Q: The target is a DUF6894 family protein from Methylobacterium sp. NEAU 140: MPRYLVTTYDGITVSDPGGIELPDLDALAIVLRQTLSAIMHDEGGRPGRNEFWADAHNECGERVMTARVSLSVAVP

The starting nanobody, numbered sequentially rather than by an antibody scheme: QVQLQESGGGTVQPGGSLKLSCSAAPENGLNPLYMGWFRQAPGQEREFVAGIILGVGVTYYADSVKGRFTISRDNAMNAVYLQMNSVKAEDTAVYYCAAYYYFTSGFFSGYRAYWGQGTQVTVSS

Structure prediction before any mutation:
């Protein structure tokens, strides 16, 4: 299976030097989307703008996927 | 907090079979992304055994258990099962269920996993 190296931002930037083997980009998209949804659930309740992201690169160093979520909460 | 409930440990003869179970209670409506099993023998580091990405069904195995152990899932129950076949003395360990709700540091190191309390598996003649 292809290997992907993933970097996430959940308030701090974390890179995974080991990466993850997944069968295709569809599986990668599911993993990144569920990851960002969970991060937003856990971290996104703070006032102001909350922005979280994930980048995935293949073993050749090419960026193959970027996912981003943001939420702004304002009290009038 | 995440609550993991493990069961199925016990004593088994070499060459025998045993099935471990683990369930994760939903936390604030969230389901785990990845669940798996680690084990720790006395005097050894906790090591990865098997894992599964629940949403896609992709499985991973340590080389030492490939062909003997099978991980499976029940997504409705947020549960995973480890079928241990052809067990060996070296499989004796405390087996820990692990869950991750998102990807941050890799699923195979155990870093930042939520952990069960462990279940003892003993392989003896």
């Amino acid at each position: 299976m292809p290997r992907y190296l993933v970097t996430t931002y959940d308030g701090i930037t974390v890179s995974d030097p080991g990466g993850i083997e997944l069968p295709d980009l569809d599986a990668l998209a599911i993993v990144l989307r569920q990851t960002l949804s969970a991060i937003m659930h856990d971290e996104g309740g703070r006032p102001g703008r909350n922005e979280f992201w994930a980048d995935a690169h293949n073993e050749c160093g090419e960026r193959v996927m970027t996912a981003r979520v943001s939420l702004s909460v304002a009290v009038p | 907090q995440v609550q993991l409930q493990e069961s199925g440990g016990g004593t088994v003869q070499p060459g025998g079979s045993l099935k471990l179970s683990c369930s994760a209670a939903p936390e604030n409506g969230l389901n785990p992304l990845y669940m798996g099993w680690f084990r720790q023998a006395p005097g050894q580091e906790r090591e990865f055994v098997a894992g599964i990405i629940l949403g896609v069904g992709v499985t991973y195995y340590a080389d030492s258990v490939k062909g003997r152990f099978t991980i499976s899932r029940d997504n409705a129950m947020n549960a995973v099962y480890l079928q241990m076949n052809s067990v060996k003395a070296e499989d004796t360990a405390v087996y820990y269920c692990a869950a991750y709700y998102y990807f941050t540091s890799g699923f195979f190191s155990g870093y930042r996993a939520y952990w069960g309390q462990g279940t003892q598996v003993t392989v003896s003649s």

A: All structures and binding effects discussed here are computed predictions, not experimental measurements.

Q: What does V58T/S105Y/G106S do to the nanobody?

A: Predicted affinity increases, and this design becomes the parent for further changes. In CDR3, Y105 lies against target D16, which serine only grazed, and S106 adds a backbone hydrogen bond to the same aspartate. Binder R112 also gains a salt bridge to target D10. In CDR2, T58 keeps valine's contact with target M1 but loses P23. The added contacts suggest that the benefit comes from CDR3.

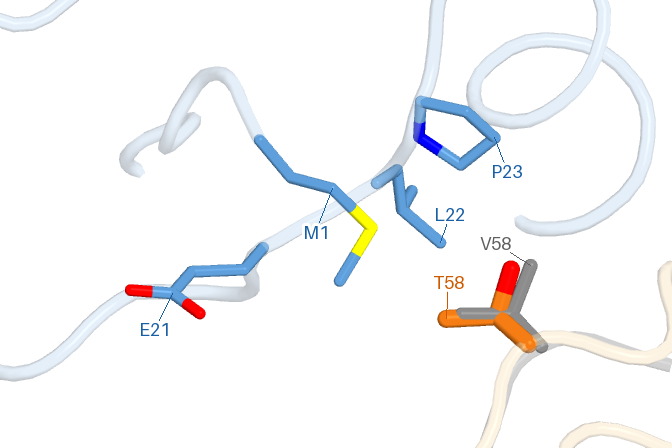
V58T near target M1, E21, L22 and P23, with the old side chain gray, the new one orange and the target blue. Here and below, any dashes link polar atoms that lie close in one sampled model; the text follows the consensus of the predictions, so the two can differ.

Q: What about L33V/F103Y on that parent?

A: It comes out far behind in the prediction, with no reliable placement on the target. In the parent, CDR1's L33 rests on target helix residues V31 and Q34, while CDR3's F103 contacts target V6, D16 and I20 and makes a backbone hydrogen bond to T35. Valine shortens the reach and tyrosine adds a hydroxyl, so either could be responsible.

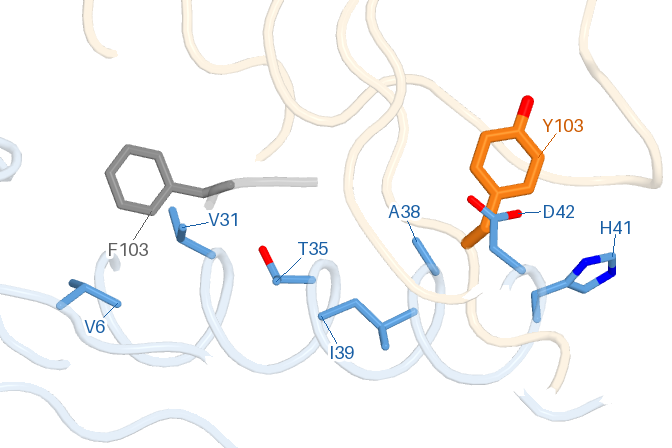
F103Y overlaid on the parent's pose, near target V6, V31 and T35.

Q: And L33A/S106G?

A: This is expected to be a much weaker binder, and its position is uncertain. Alanine lacks most of the hydrophobic surface that leucine offers target V31 and Q34. Glycine may loosen the loop where binder S106 bonds to target D16.

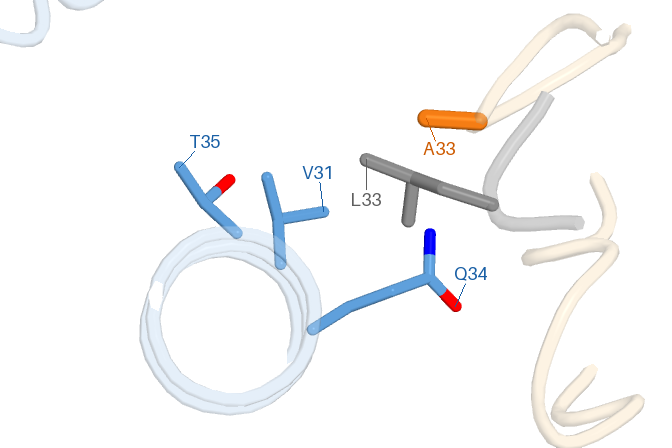
L33A beside target V31, Q34 and T35.

Q: How does N31M/Y60P fare?

A: It is predicted to be very harmful, and no convincing complex emerges. The parent's N31 makes a backbone hydrogen bond to target Q34, and its Y60, in CDR2, bonds to the backbone of target E21. Proline cannot supply that side-chain bond and may distort the binder, though methionine could also contribute.

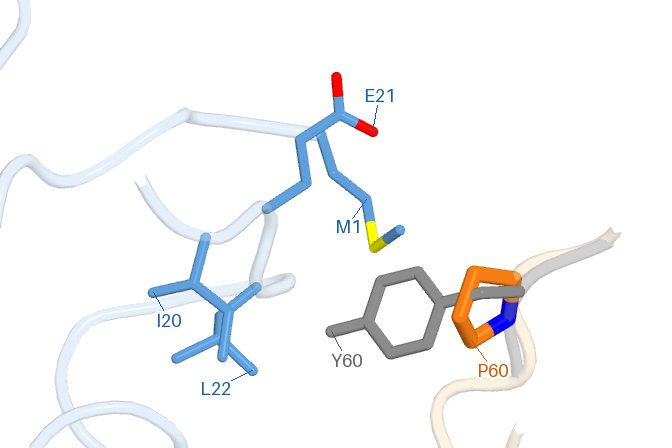
Y60P overlaid on the parent's pose, near target I20, E21 and L22.

Q: What happens with Y60Q/Y105F?

A: Predicted affinity decreases sharply, leaving no dependable pose. Glutamine can form hydrogen bonds but may not reach target E21 as tyrosine does. Phenylalanine keeps the ring that lay against target D16 but drops the hydroxyl. The two effects cannot be separated.

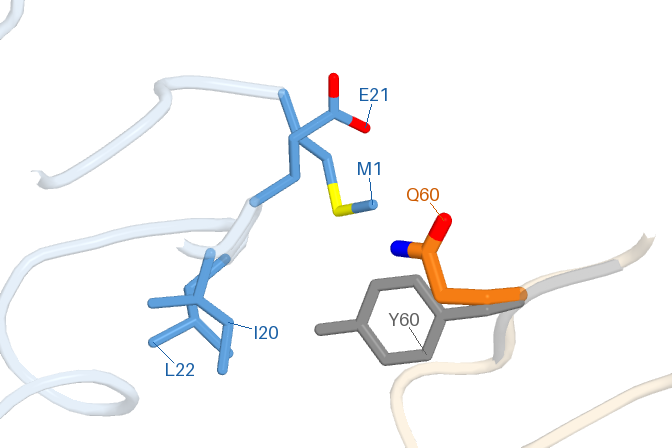
Y60Q overlaid on the parent's pose, near target M1, I20 and E21.

Q: And L30I/T58S/Y105R?

A: It comes out behind in the prediction. In CDR1, I30 loses leucine's contact with target H41, and the smaller S58 lets go of target M1. R105 settles against target V14 instead of D16, forming no salt bridge despite its charge.

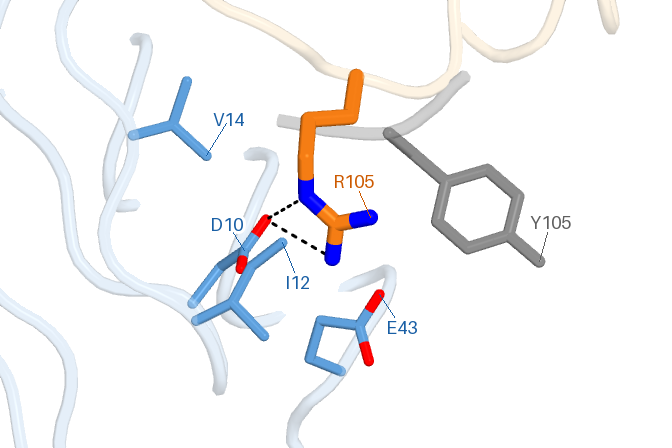
Y105R with the parent overlaid on the new pose, near target D10, I12 and V14.

Q: What does L30M/L33I/Y60H do?

A: The design is expected to bind far more weakly, and it sits differently. M30 meets target D42 instead of H41, and I33 keeps target V31 but loses Q34. H60 touches target M1 and P23 in place of the bond to E21. Even similar side chains apparently fail to preserve the fit when combined.

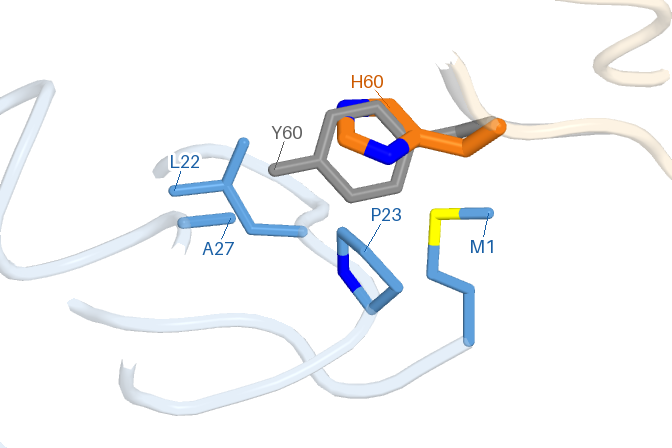
Y60H with the parent overlaid on the new pose, near target M1 and P23.

Q: How about P32V/Y105V?

A: It falls far behind in the prediction, with no trustworthy pose. Binder P32 makes a backbone hydrogen bond to target Q34, and its rigidity may hold CDR1 in shape. V105 offers target D16 much less surface than an aromatic ring does.

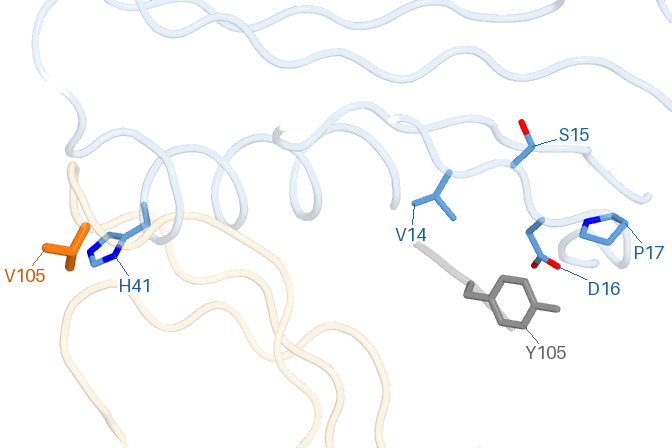
Y105V overlaid on the parent's pose, near target V14, D16 and P17.

Q: And Y105S/S106G?

A: Predicted affinity decreases. S105 still touches target D16, but G106 loses the backbone bond to it. This is the starting sequence with only V58T, so it shows that Y105 and S106, taken together, contribute to the parent's advantage.

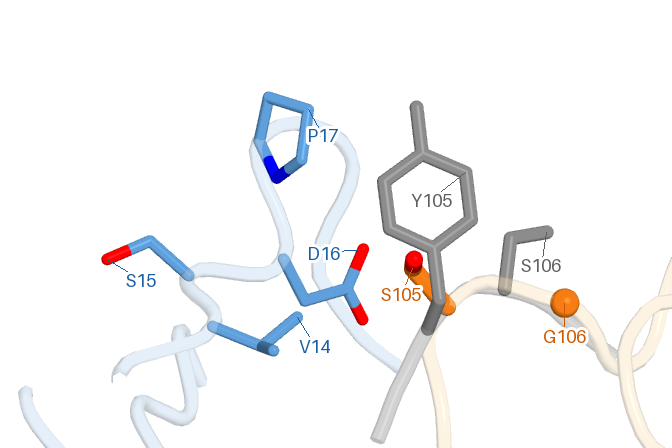
Y105S/S106G beside target V14, S15, D16 and P17.

Q: What comes of G55V/Y102K?

A: The pair is predicted to be helpful, and this becomes the parent. In CDR2, V55 lays a hydrophobic side chain on target I30, which glycine hardly reached. In CDR3, K102 keeps tyrosine's contacts with target T35 and A38, loses I39 and forms a salt bridge with D42. Binder Y105 also picks up target P17. Either the added packing or the charge pair could explain the gain.

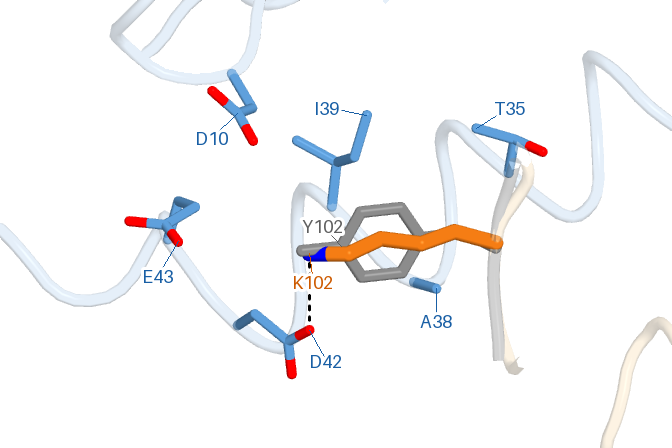
Y102K among target T35, A38, I39 and D42.

Q: What about L30I/F103V?

A: Predicted affinity drops steeply, and the binder has no clear placement. Valine is probably too small to span target V6, D16 and I20 as phenylalanine does. Isoleucine, branching closer to the backbone than leucine, may again lose target H41.

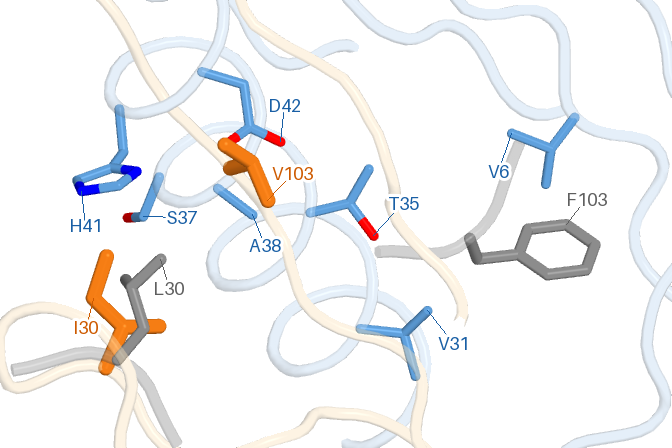
L30I/F103V overlaid on the parent's pose, near target V6, T35 and H41.

Q: And K102Y/F103Y?

A: This comes out ahead in the prediction and becomes the parent. Y103 keeps phenylalanine's contacts, adds target V31 and forms a hydrogen bond with target D16, a natural partner for a hydroxyl. Y102 trades the salt bridge to target D42 for renewed contact with I39. Elsewhere, binder T104 loses target T8, and binder F107 loses target I20. Since Y103 is accommodated here, L33V looks the likelier cause of the L33V/F103Y result.

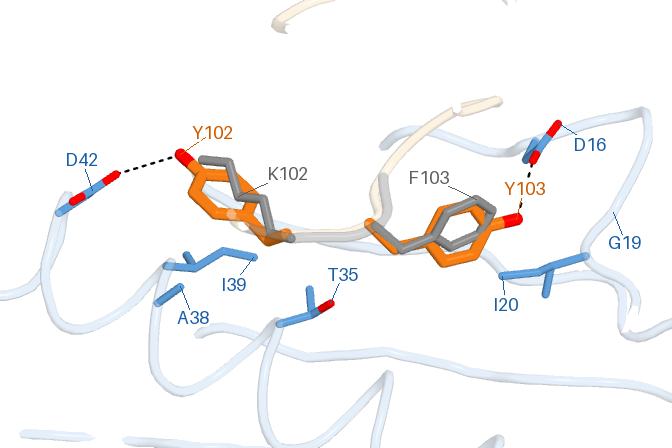
K102Y/F103Y among target D16, I20, T35, I39 and D42.

Q: How does N28D/Y102K do?

A: It is expected to be a far weaker binder, without a reliable pose. In CDR1, the parent's N28 lies against target H41 and makes a backbone hydrogen bond to it. K102 removes the ring from target T35, A38 and I39, but lysine appeared in an earlier parent, so suspicion falls more on aspartate's new negative charge.

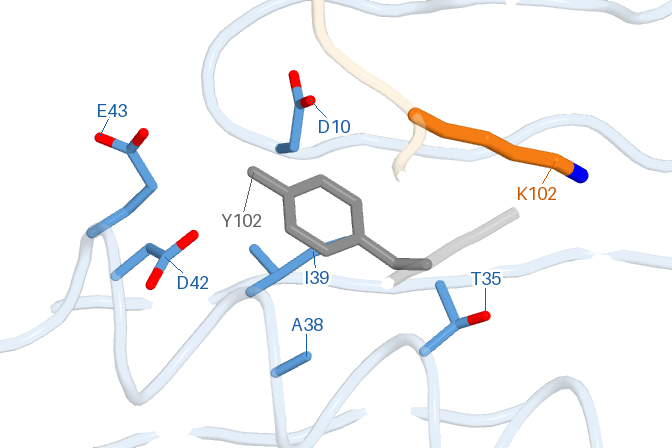
Y102K overlaid on the parent's pose, near target A38, I39 and D42.

Q: And L33V/Y102K?

A: This is predicted to be very harmful, and the docking is uncertain. Both changes remove bulk from the target helix, binder position 33 at V31 and Q34, and position 102 at T35, A38 and I39. With lysine tolerated before, valine is the likelier problem.

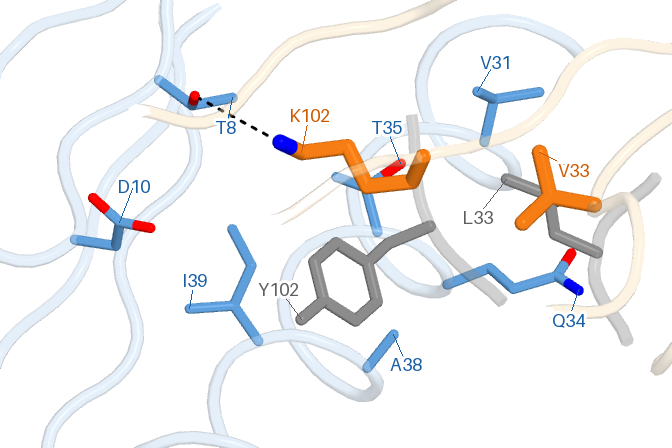
L33V/Y102K beside target V31, Q34, T35, A38 and I39.

Q: What does L33V/Y34F do?

A: It lands far behind in the prediction and adopts another pose. V33 only brushes target I20, V31 and Q34. Binder F34 meets target L22 and P23, whereas tyrosine had no lasting contact. That new hydrophobic contact apparently cannot make up for the looser fit against the helix.

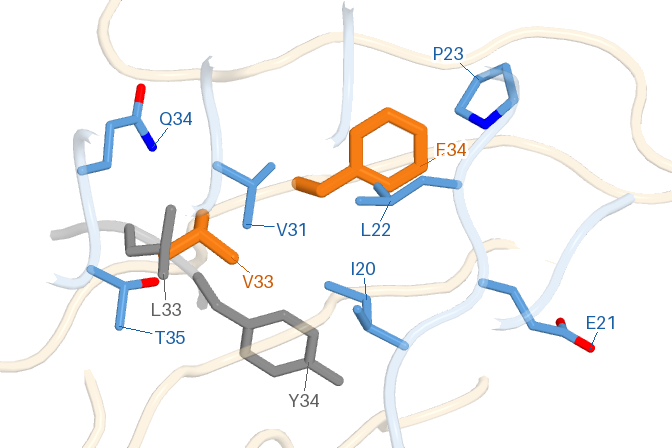
L33V/Y34F near target L22, P23, V31 and Q34.

Q: And N28D/L33V?

A: Predicted affinity decreases greatly, with no credible complex to inspect. The changes plausibly disturb CDR1 at two places along the target helix, adding charge beside H41 and shortening the reach to V31 and Q34.

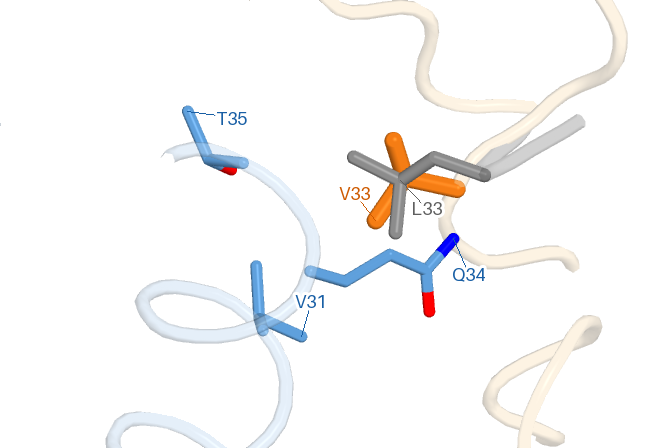
L33V beside target V31, Q34 and T35.

Q: Which design is best overall?

A: The one carrying G55V/V58T/F103Y/S105Y/G106S relative to the start. It comes out far ahead of the starting nanobody in the prediction, with a confidently modelled interface.

Its sequence: QVQLQESGGGTVQPGGSLKLSCSAAPENGLNPLYMGWFRQAPGQEREFVAGIILVVGTTYYADSVKGRFTISRDNAMNAVYLQMNSVKAEDTAVYYCAAYYYYTYSFFSGYRAYWGQGTQVTVSS

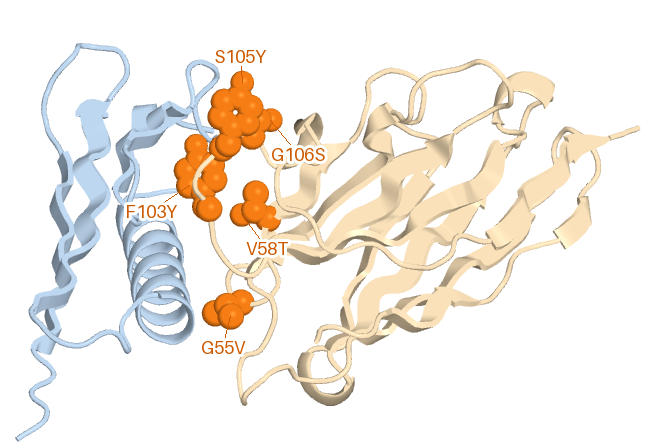
The final complex, with the target pale blue, the binder pale orange and side chains differing from the start as orange spheres.

Q: What does this target want from a binder?

A: The predictions favor hydrophobic coverage of the target helix from A27 to H41: binder V55 and V56 on I30, binder L33 and I53 on V31, and binder L30 and Y102 around A38. Lysine also seems acceptable at 102, where it can pair with target D42. Binder N28, N31 and P32 add backbone hydrogen bonds, the first to target H41 and the others to Q34.

Away from the helix, they favor aromatic rings combined with polar bonds. Binder Y103, Y105 and S106 gather around target D16, binder Y60 bonds to the backbone of target E21, and binder R112 pairs with target D10.

They argue most consistently against replacing binder L33 or Y60. Designs with N28D, L30I, P32V, a small residue at 103 or anything tried in place of Y105 also fall behind. All these changes come in combinations, so each individual warning remains an inference.